# Shaping a minibinder for a 2'-5' RNA ligase family protein

The target is a 2'-5' RNA ligase family protein from Anaerolineaceae; the sequence used may be one domain of it.

Target sequence: MYAIISEIDEQSGEKVNQIWQKLCEACDLGAVYTTPTPHFTWLTAEELDVEKTKLILSTLVENSPDISTHTFGLGLFSGGHPVLFLPLVKTIEMIQFHQHIWKEISPYAKDLNKYYSPEYWLPHITLAFKDINRENLACAINEIGFEKIELNVSMTSLEIAEHEDEKIWTILERFPVKN

The binder has 66 residues and starts as: LDYEPFKEYMTEAELRQLMQDALDLRRAKGGDITVAEFAKIAFSYGAPKRLIQALLQEYIKLVEAQ

Predicted complex (target, then binder):
């Protein structure tokens, strides 16, 4: 499995890392550490032409817009496997850049996850996933649900990530944004 | 055990003890420890928050080599 992700500015990333640690120490929520540093995701696919994708992303970062947004509050993807996250506000620039990434990458990808398509995409920074249960979800809401978490988030890179050996996500290639 | 990625943040002795503490907990539990349990051990050694995934990768390699 592959993903196209962006790392976020150092100040926002440090805040997310602080939340990750608080949830780990207080609530036993640590599966997030199998993922890369604080990030958000543009696209996931089961298969990807990595070499073609590298070329596309290297060109995109040369002319990338300033992707800046903000987050308010907490989100939960409900179901059998809940995900706790910081939702990102979709700006016009994010919508357009996401559509462009999706259009450029889709010919070189297979089994794209529809929930990352332009029609369904809810951009977010994951706080907890996989190890959420009824008790530790309640713990998480008590630990952070009464704090005003508001971040100004800027994209710092485009990256290709792989789910290596079905255990962790690793970065195959990183393209820093020049802006 | 690959120490080079961590040399700016801890001593080799600290890294070896961190990994041994994780392996010891794994034995005491009779099975795999959770990622949260590993991360808590790493935090007790003062590991920077941004290094937890890299430390976890090294731990996984040690477990697979047993």
């Amino acid at each position: 499995m592959y993903a196209i992700i962006s790392e976020i500015d150092e100040q926002s990333g440090e805040k997310v890392n602080q939340i990750w640690q608080k949830l780990c120490e207080a609530c036993d929520l640590g599966a997030v550490y199998t993922t890369p540093t604080p990030h958000f995701t543009w696209l996931t696919a089961e298969e990807l032409d990595v070499e073609k994708t590298k070329l596309i992303l290297s060109t995109l970062v040369e002319n990338s817009p300033d992707i800046s947004t903000h987050t308010f509050g907490l989100g939960l993807f409900s179901g059998g496997h809940p995900v706790l996250f910081l939702p990102l506000v979709k700006t016009i620039e994010m919508i357009q850049f996401h559509q462009h990434i999706w259009k450029e990458i889709s010919p070189y990808a297979k089994d794209l996850n529809k929930y990352y398509s332009p029609e369904y995409w809810l951009p977010h920074i994951t706080l907890a996933f996989k190890d959420i249960n009824r008790e530790n979800l309640a713990c998480a809401i008590n630990e952070i649900g009464f704090e005003k978490i508001e971040l100004n988030v800027s994209m710092t890179s485009l990256e290709i990530a792989e789910h290596e050996d079905e255990k962790i996500w690793t970065i195959l290639e990183r393209f820093p944004v020049k802006n | 055990l690959d120490y080079e990625p961590f040399k700016e943040y801890m001593t080799e002795a600290e890294l070896r003890q961190l990994m041994q503490d994780a392996l010891d907990l794994r034995r005491a539990k009779g099975g795999d420890i959770t990622v949260a349990e590993f991360a808590k051990i790493a935090f007790s050694y003062g590991a920077p928050k941004r290094l937890i995934q890299a430390l976890l990768q090294e731990y996984i390699k040690l477990v697979e080599a047993q």

The site comprises a helical stretch of the target carrying N17, Q21, C24 and E25, the following segment from D28 to P36, and a loop bearing K167, I168 and W169. The binder faces it with its second and third helices.

All structures and binding effects here are computed, and none has been measured. Each variant is built on and compared with the reference, the best design so far. Edits always name binder residues.

## 1. K49P/I60Y

Binder K49 forms a salt bridge with target E14, lies against N17, Q18 and Q21, and hydrogen-bonds to Q21, while I60 only grazes target K167 and I168. What do proline and tyrosine do here?

Predicted affinity is higher, and both edits enter the reference. P49 keeps only the N17 and Q21 contacts, while Y60 settles against K167 and I168. The ring may fill space that isoleucine left open, and proline may steady the start of helix 3.

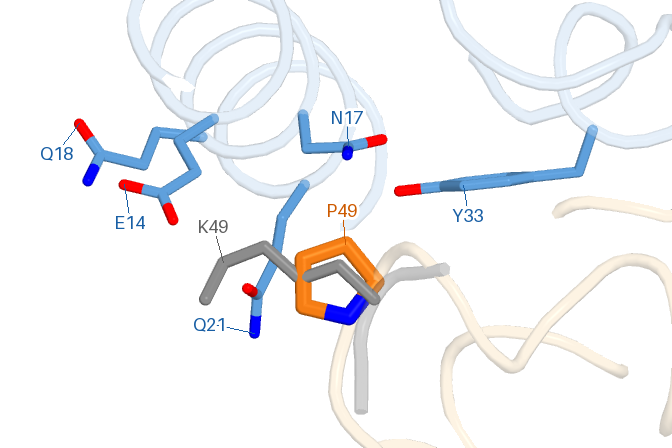
K49P beside target E14, N17, Q18, Q21 and Y33, with the old side chain gray, the new one orange and target residues blue. In every panel, a dashed line is a polar contact in that particular model; only those that persist from model to model count as bonds in the text.

## 2. A39Y/F43L

Binder A39 touches target Y33, and F43 spans Q21, C24, E25 and Y33. Can the aromatic ring move from position 43 to 39?

The swap is predicted to diminish binding. Y39 reaches C24, E25 and Y33 and hydrogen-bonds to E25, but L43 hardly meets the target. The new ring apparently cannot replace the old one's broad coverage.

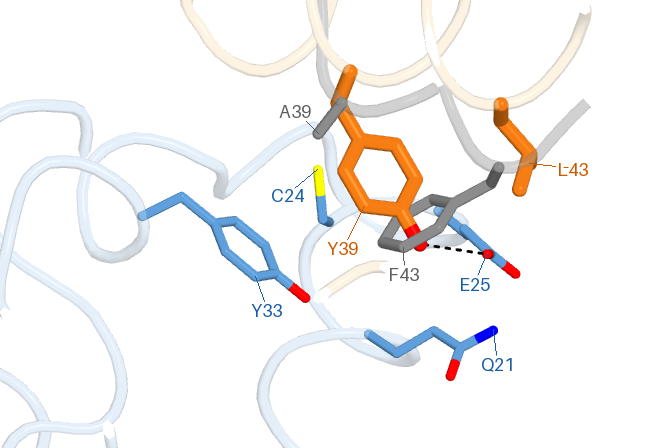
A39Y/F43L with target Q21, C24, E25 and Y33.

## 3. K40W/P49N

Binder K40 rests on target C24, E25 and D28, forming a salt bridge with D28; P49 meets N17 and Q21. How do tryptophan and asparagine compare?

Predicted affinity is much lower. W40 hydrogen-bonds to the C24 backbone, and N49 to Q21 and Y33. These bonds probably fail to offset losing the charge pair, the proline's rigidity, or both.

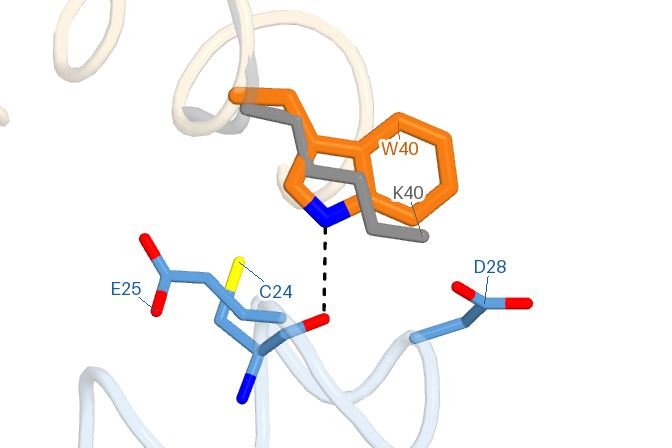
K40W with target C24, E25 and D28.

## 4. F43Y/Y60V

Binder F43 covers target Q21, C24, E25 and Y33, and Y60 leans on K167 and I168. What follows from adding a hydroxyl to one and shrinking the other?

Predicted binding is reduced. Y43 trades packing on Y33 for a hydrogen bond, and V60 just brushes I168. Lost nonpolar contact at either position could be responsible.

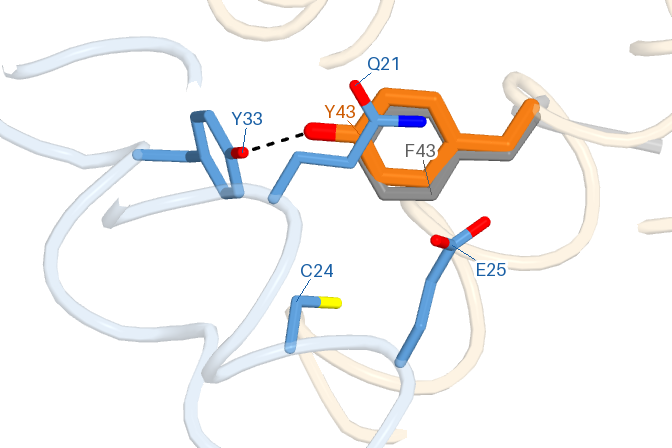
F43Y with target Q21, C24, E25 and Y33.

## 5. V35T/L56M

Binder V35 sits against target G30, A31 and T34, and L56 against T34 and I168. How do a polar threonine and a flexible methionine fare?

Together they lower predicted affinity. T35 hydrogen-bonds to the G30 and A31 backbone, while M56 touches Y33 and I168. Neither packs against T34, which may favor compact nonpolar neighbors.

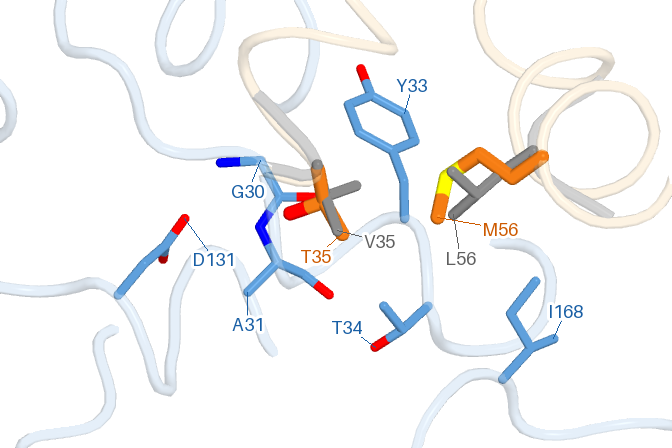
V35T/L56M with target G30, A31, Y33, T34, D131 and I168.

## 6. P49F/I52A

Binder P49 contacts target N17 and Q21, and I52 contacts Y33. What if the first grows and the second shrinks?

Predicted binding is greatly reduced. F49 meets E14 and N17 but leaves Q21. A52 still touches Y33, though a lone methyl group probably leaves a gap.

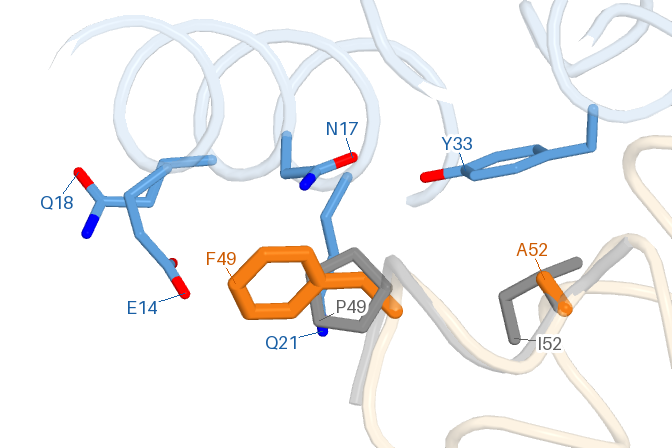
P49F/I52A with target E14, N17, Q18, Q21 and Y33.

## 7. V35M/K40H

Binder V35 adjoins target G30, A31 and T34, while K40 pairs with D28. Can methionine and histidine do these jobs?

This variant is predicted to diminish binding sharply. M35 keeps the same partners, but H40, likely neutral, offers hydrogen bonds to D28 and the C24 backbone instead of a salt bridge. Binder Q53 also loses two backbone hydrogen bonds, suggesting a wider disturbance.

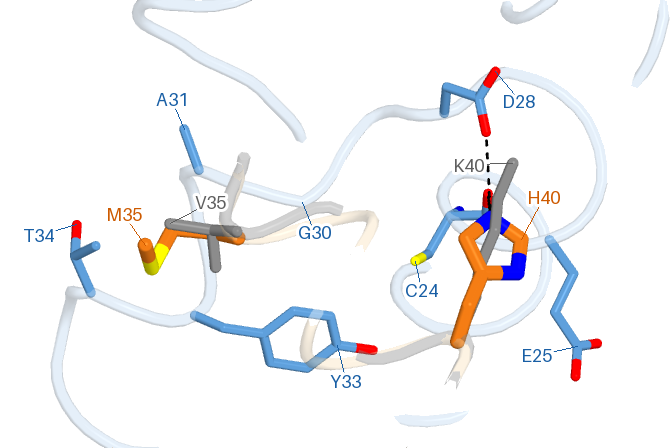
V35M/K40H with target C24, E25, D28, G30, A31, Y33 and T34.

## 8. A39L/K40L

Binder A39 meets target Y33, and K40 reaches C24, E25 and D28. What does a pair of leucines bring?

Predicted affinity is far lower. L39 adds C24 and G30, but L40 retains only E25. The acidic D28 loses its charged partner, and extra bulk at 39 may also unsettle the fit.

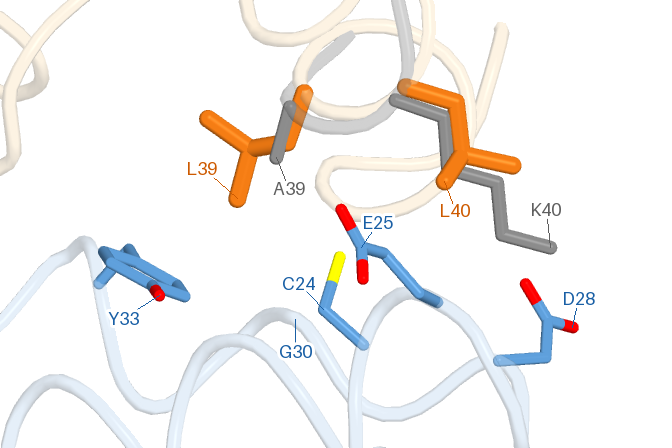
A39L/K40L with target C24, E25, D28, G30 and Y33.

## 9. A36N/A39M

Binder A36 and A39 touch target D28 and Y33, respectively. Is there room for larger side chains?

Predicted binding is strongly reduced. N36 hydrogen-bonds to D28 and the G30 backbone, and M39 adds C24, yet binder P49 slips off target Q21. The alanines may let helix 2 approach more closely.

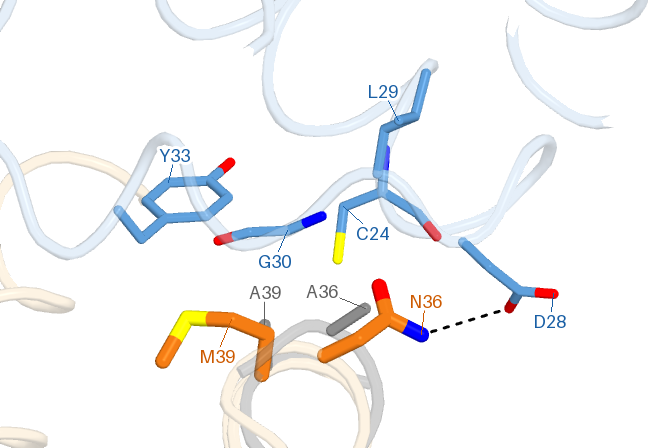
A36N/A39M with target C24, D28, L29, G30 and Y33.

## 10. V35P/Q53Y

Binder V35 touches target G30, A31 and T34. Q53 contacts I168 and hydrogen-bonds to the backbone of T34, T35 and W169. What happens with proline and tyrosine in their places?

The pair is predicted to boost binding, and both edits join the reference. P35 keeps A31 and T34. Y53 spreads across T34, T35, P36, I168 and W169, retaining the W169 backbone bond. That broad contact is a plausible cause, although proline may also help at the start of helix 2.

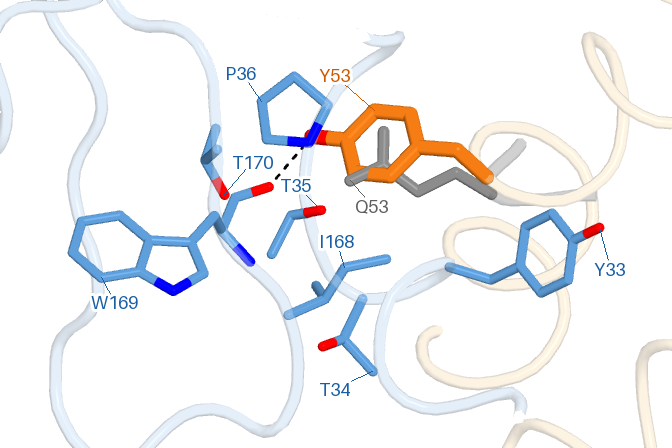
Q53Y with target Y33, T34, T35, P36, I168, W169 and T170.

## 11. A36Y/Y53M

Binder A36 touches target D28, while Y53 bridges the T34–P36 stretch and I168 and W169. How does adding a tyrosine at 36 and removing one at 53 play out?

Predicted affinity is much lower. Y36 finds no new partner, and M53 loses T34 and the W169 hydrogen bond. Binder L56 also leaves T34, suggesting looser packing.

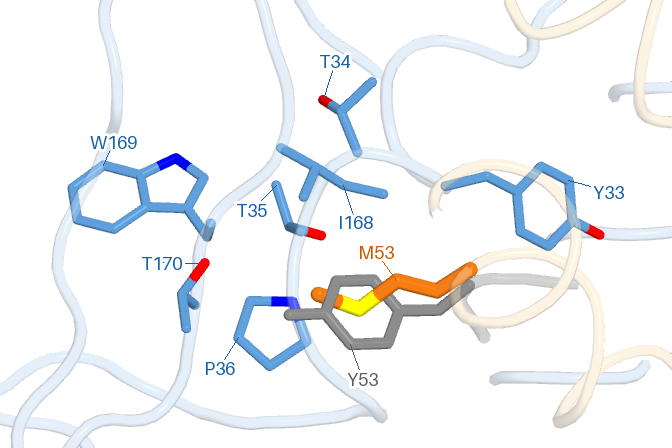
Y53M with target Y33, T34, T35, P36, I168, W169 and T170.

## 12. R50I/Y53L

Binder R50 skims target N17, and Y53 covers five target residues, including W169. Do branched nonpolar side chains suit these positions?

Predicted binding is reduced. I50 remains peripheral, while L53 reaches only T34 and I168. Leucine likely lacks the reach to span this patch, and it has no hydroxyl to offer.

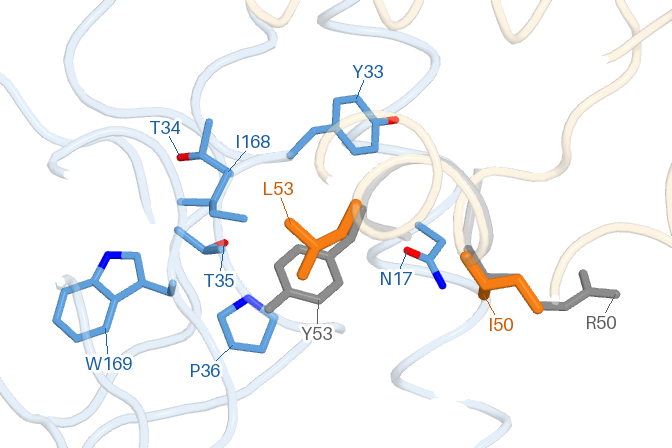
R50I/Y53L with target N17, Y33, T34, T35, P36, I168 and W169.

## 13. K40E/I52F

In this reference, binder K40 touches target C24 and pairs with D28; I52 rests on Y33. What comes of reversing the charge and adding a ring?

Predicted affinity is far lower. E40 has no lasting contact, probably because D28 and E25 repel it. F52 still meets Y33 but may crowd it, since binder A39 and F43 both lose that contact.

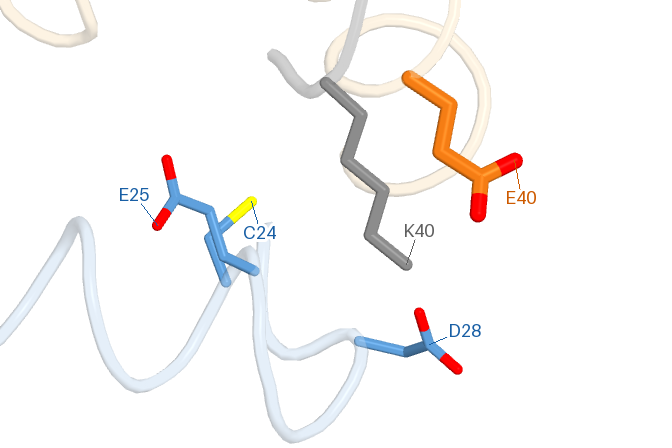
K40E with target C24, E25 and D28.

## 14. K40R/R50K

Binder K40 forms the salt bridge with target D28, and R50 grazes N17. Does it matter which basic residue sits where?

Predicted binding is essentially unchanged, and the reference stays. R40 preserves the salt bridge without touching C24, and K50 remains marginal. Positive charge at 40 seems to matter more than the group supplying it.

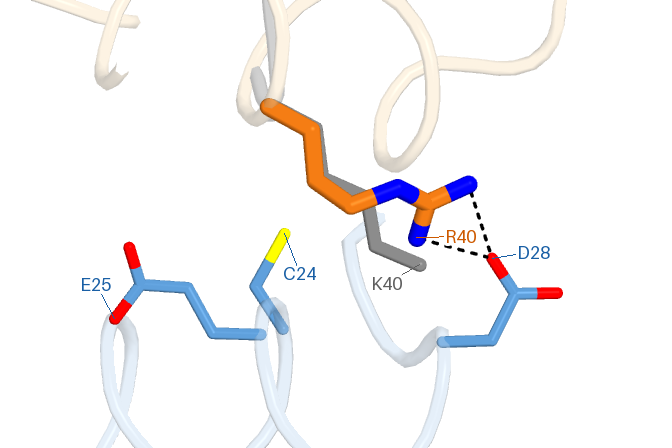
K40R with target C24, E25 and D28.

## 15. R50I/Y60M

Binder R50 scarcely reaches target N17, whereas Y60 lies against K167 and I168. How do isoleucine and methionine perform?

They are predicted to diminish binding. I50 remains at the edge, and M60 holds I168 but loses K167. A ring may cover lysine's long side chain better, though an effect from position 50 cannot be excluded.

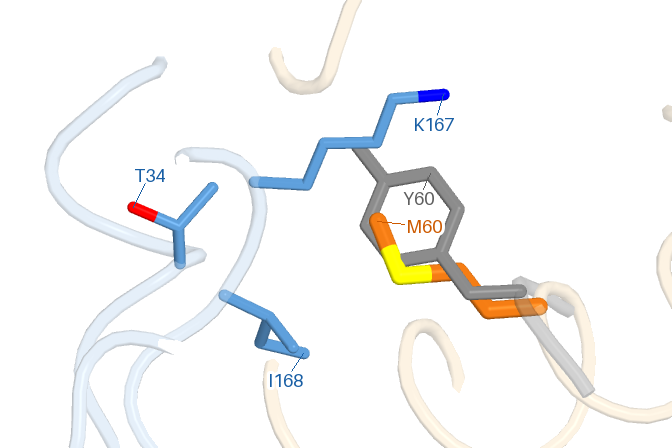
Y60M with target T34, K167 and I168.

## 16. K40Y/R50H

Binder K40 engages target C24 and D28, and R50 brushes N17. What if both become aromatic?

Predicted affinity is lower. Y40 makes no persistent contact, and H50 stays peripheral. The missing salt bridge is again the likeliest explanation.

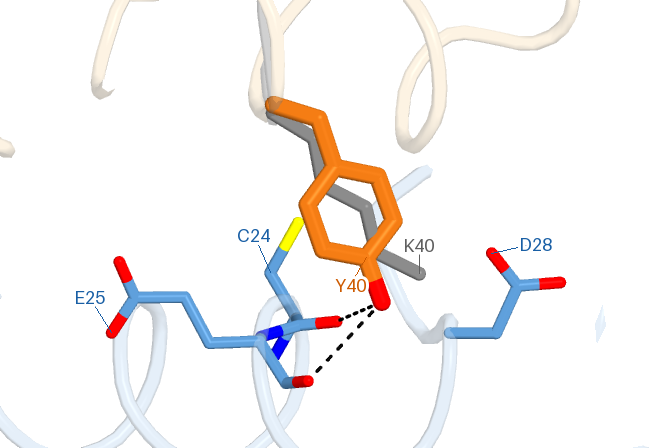
K40Y with target C24, E25 and D28.

## 17. A36N/Y53S

Binder A36 meets target D28, and Y53 covers T34–P36, I168 and W169. Can small polar residues serve instead?

Predicted binding is reduced. N36 adds L29 and G30, bonding to the L29 backbone, while S53 bonds to the backbone of Y33 and T35. These hydrogen bonds apparently cannot replace the ring's packing.

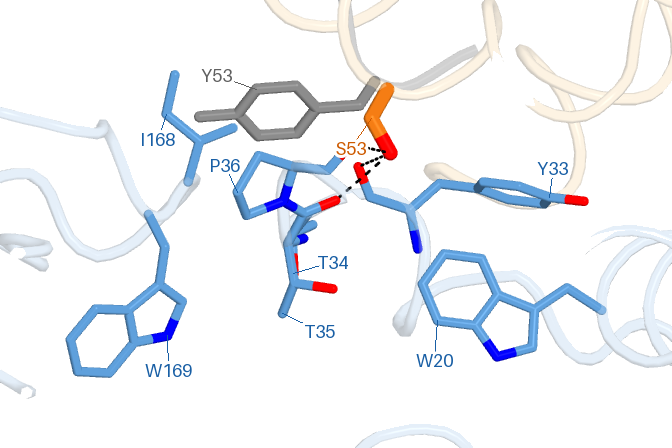
Y53S with target W20, Y33, T34, T35, P36, I168 and W169.

## What this target wants from a binder

The best design comes from variant 10 and carries V35P/K49P/Q53Y/I60Y. Its predicted affinity is much higher than the starting design's, and its interface is modelled with confidence.

Final sequence: LDYEPFKEYMTEAELRQLMQDALDLRRAKGGDITPAEFAKIAFSYGAPPRLIYALLQEYYKLVEAQ

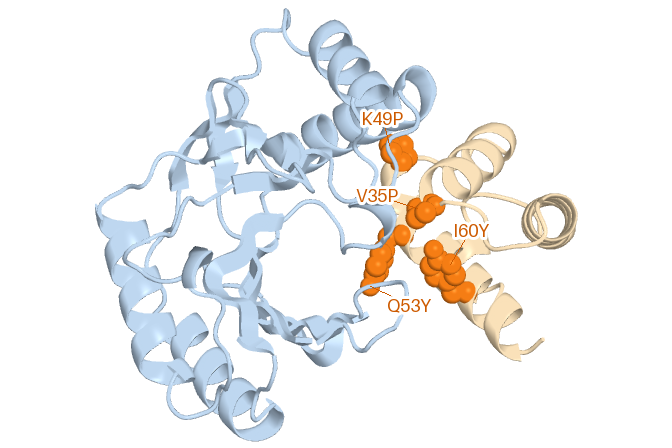
The final complex, with the target pale blue, the binder pale orange and side chains that differ from the start as orange spheres.

Because edits came in pairs, individual contributions remain inferences. The predictions favor lysine or arginine at binder position 40, facing target D28. They favor aromatic rings at three binder positions: F43 over target Q21, C24, E25 and Y33; Y53 across T34–P36, I168 and W169; and Y60 against K167 and I168.

Around these, the favored binder has prolines at 35 and 49, small alanines at 36 and 39, and branched nonpolar I52 and L56 against target Y33, with L56 also reaching T34 and I168. Binder position 50 contributes little direct contact.

The predictions argue against neutral or acidic residues at 40, added bulk at 36 or 39, and replacing the rings with smaller or flexible side chains. Extra hydrogen bonds are not expected to make up for lost packing or a lost salt bridge.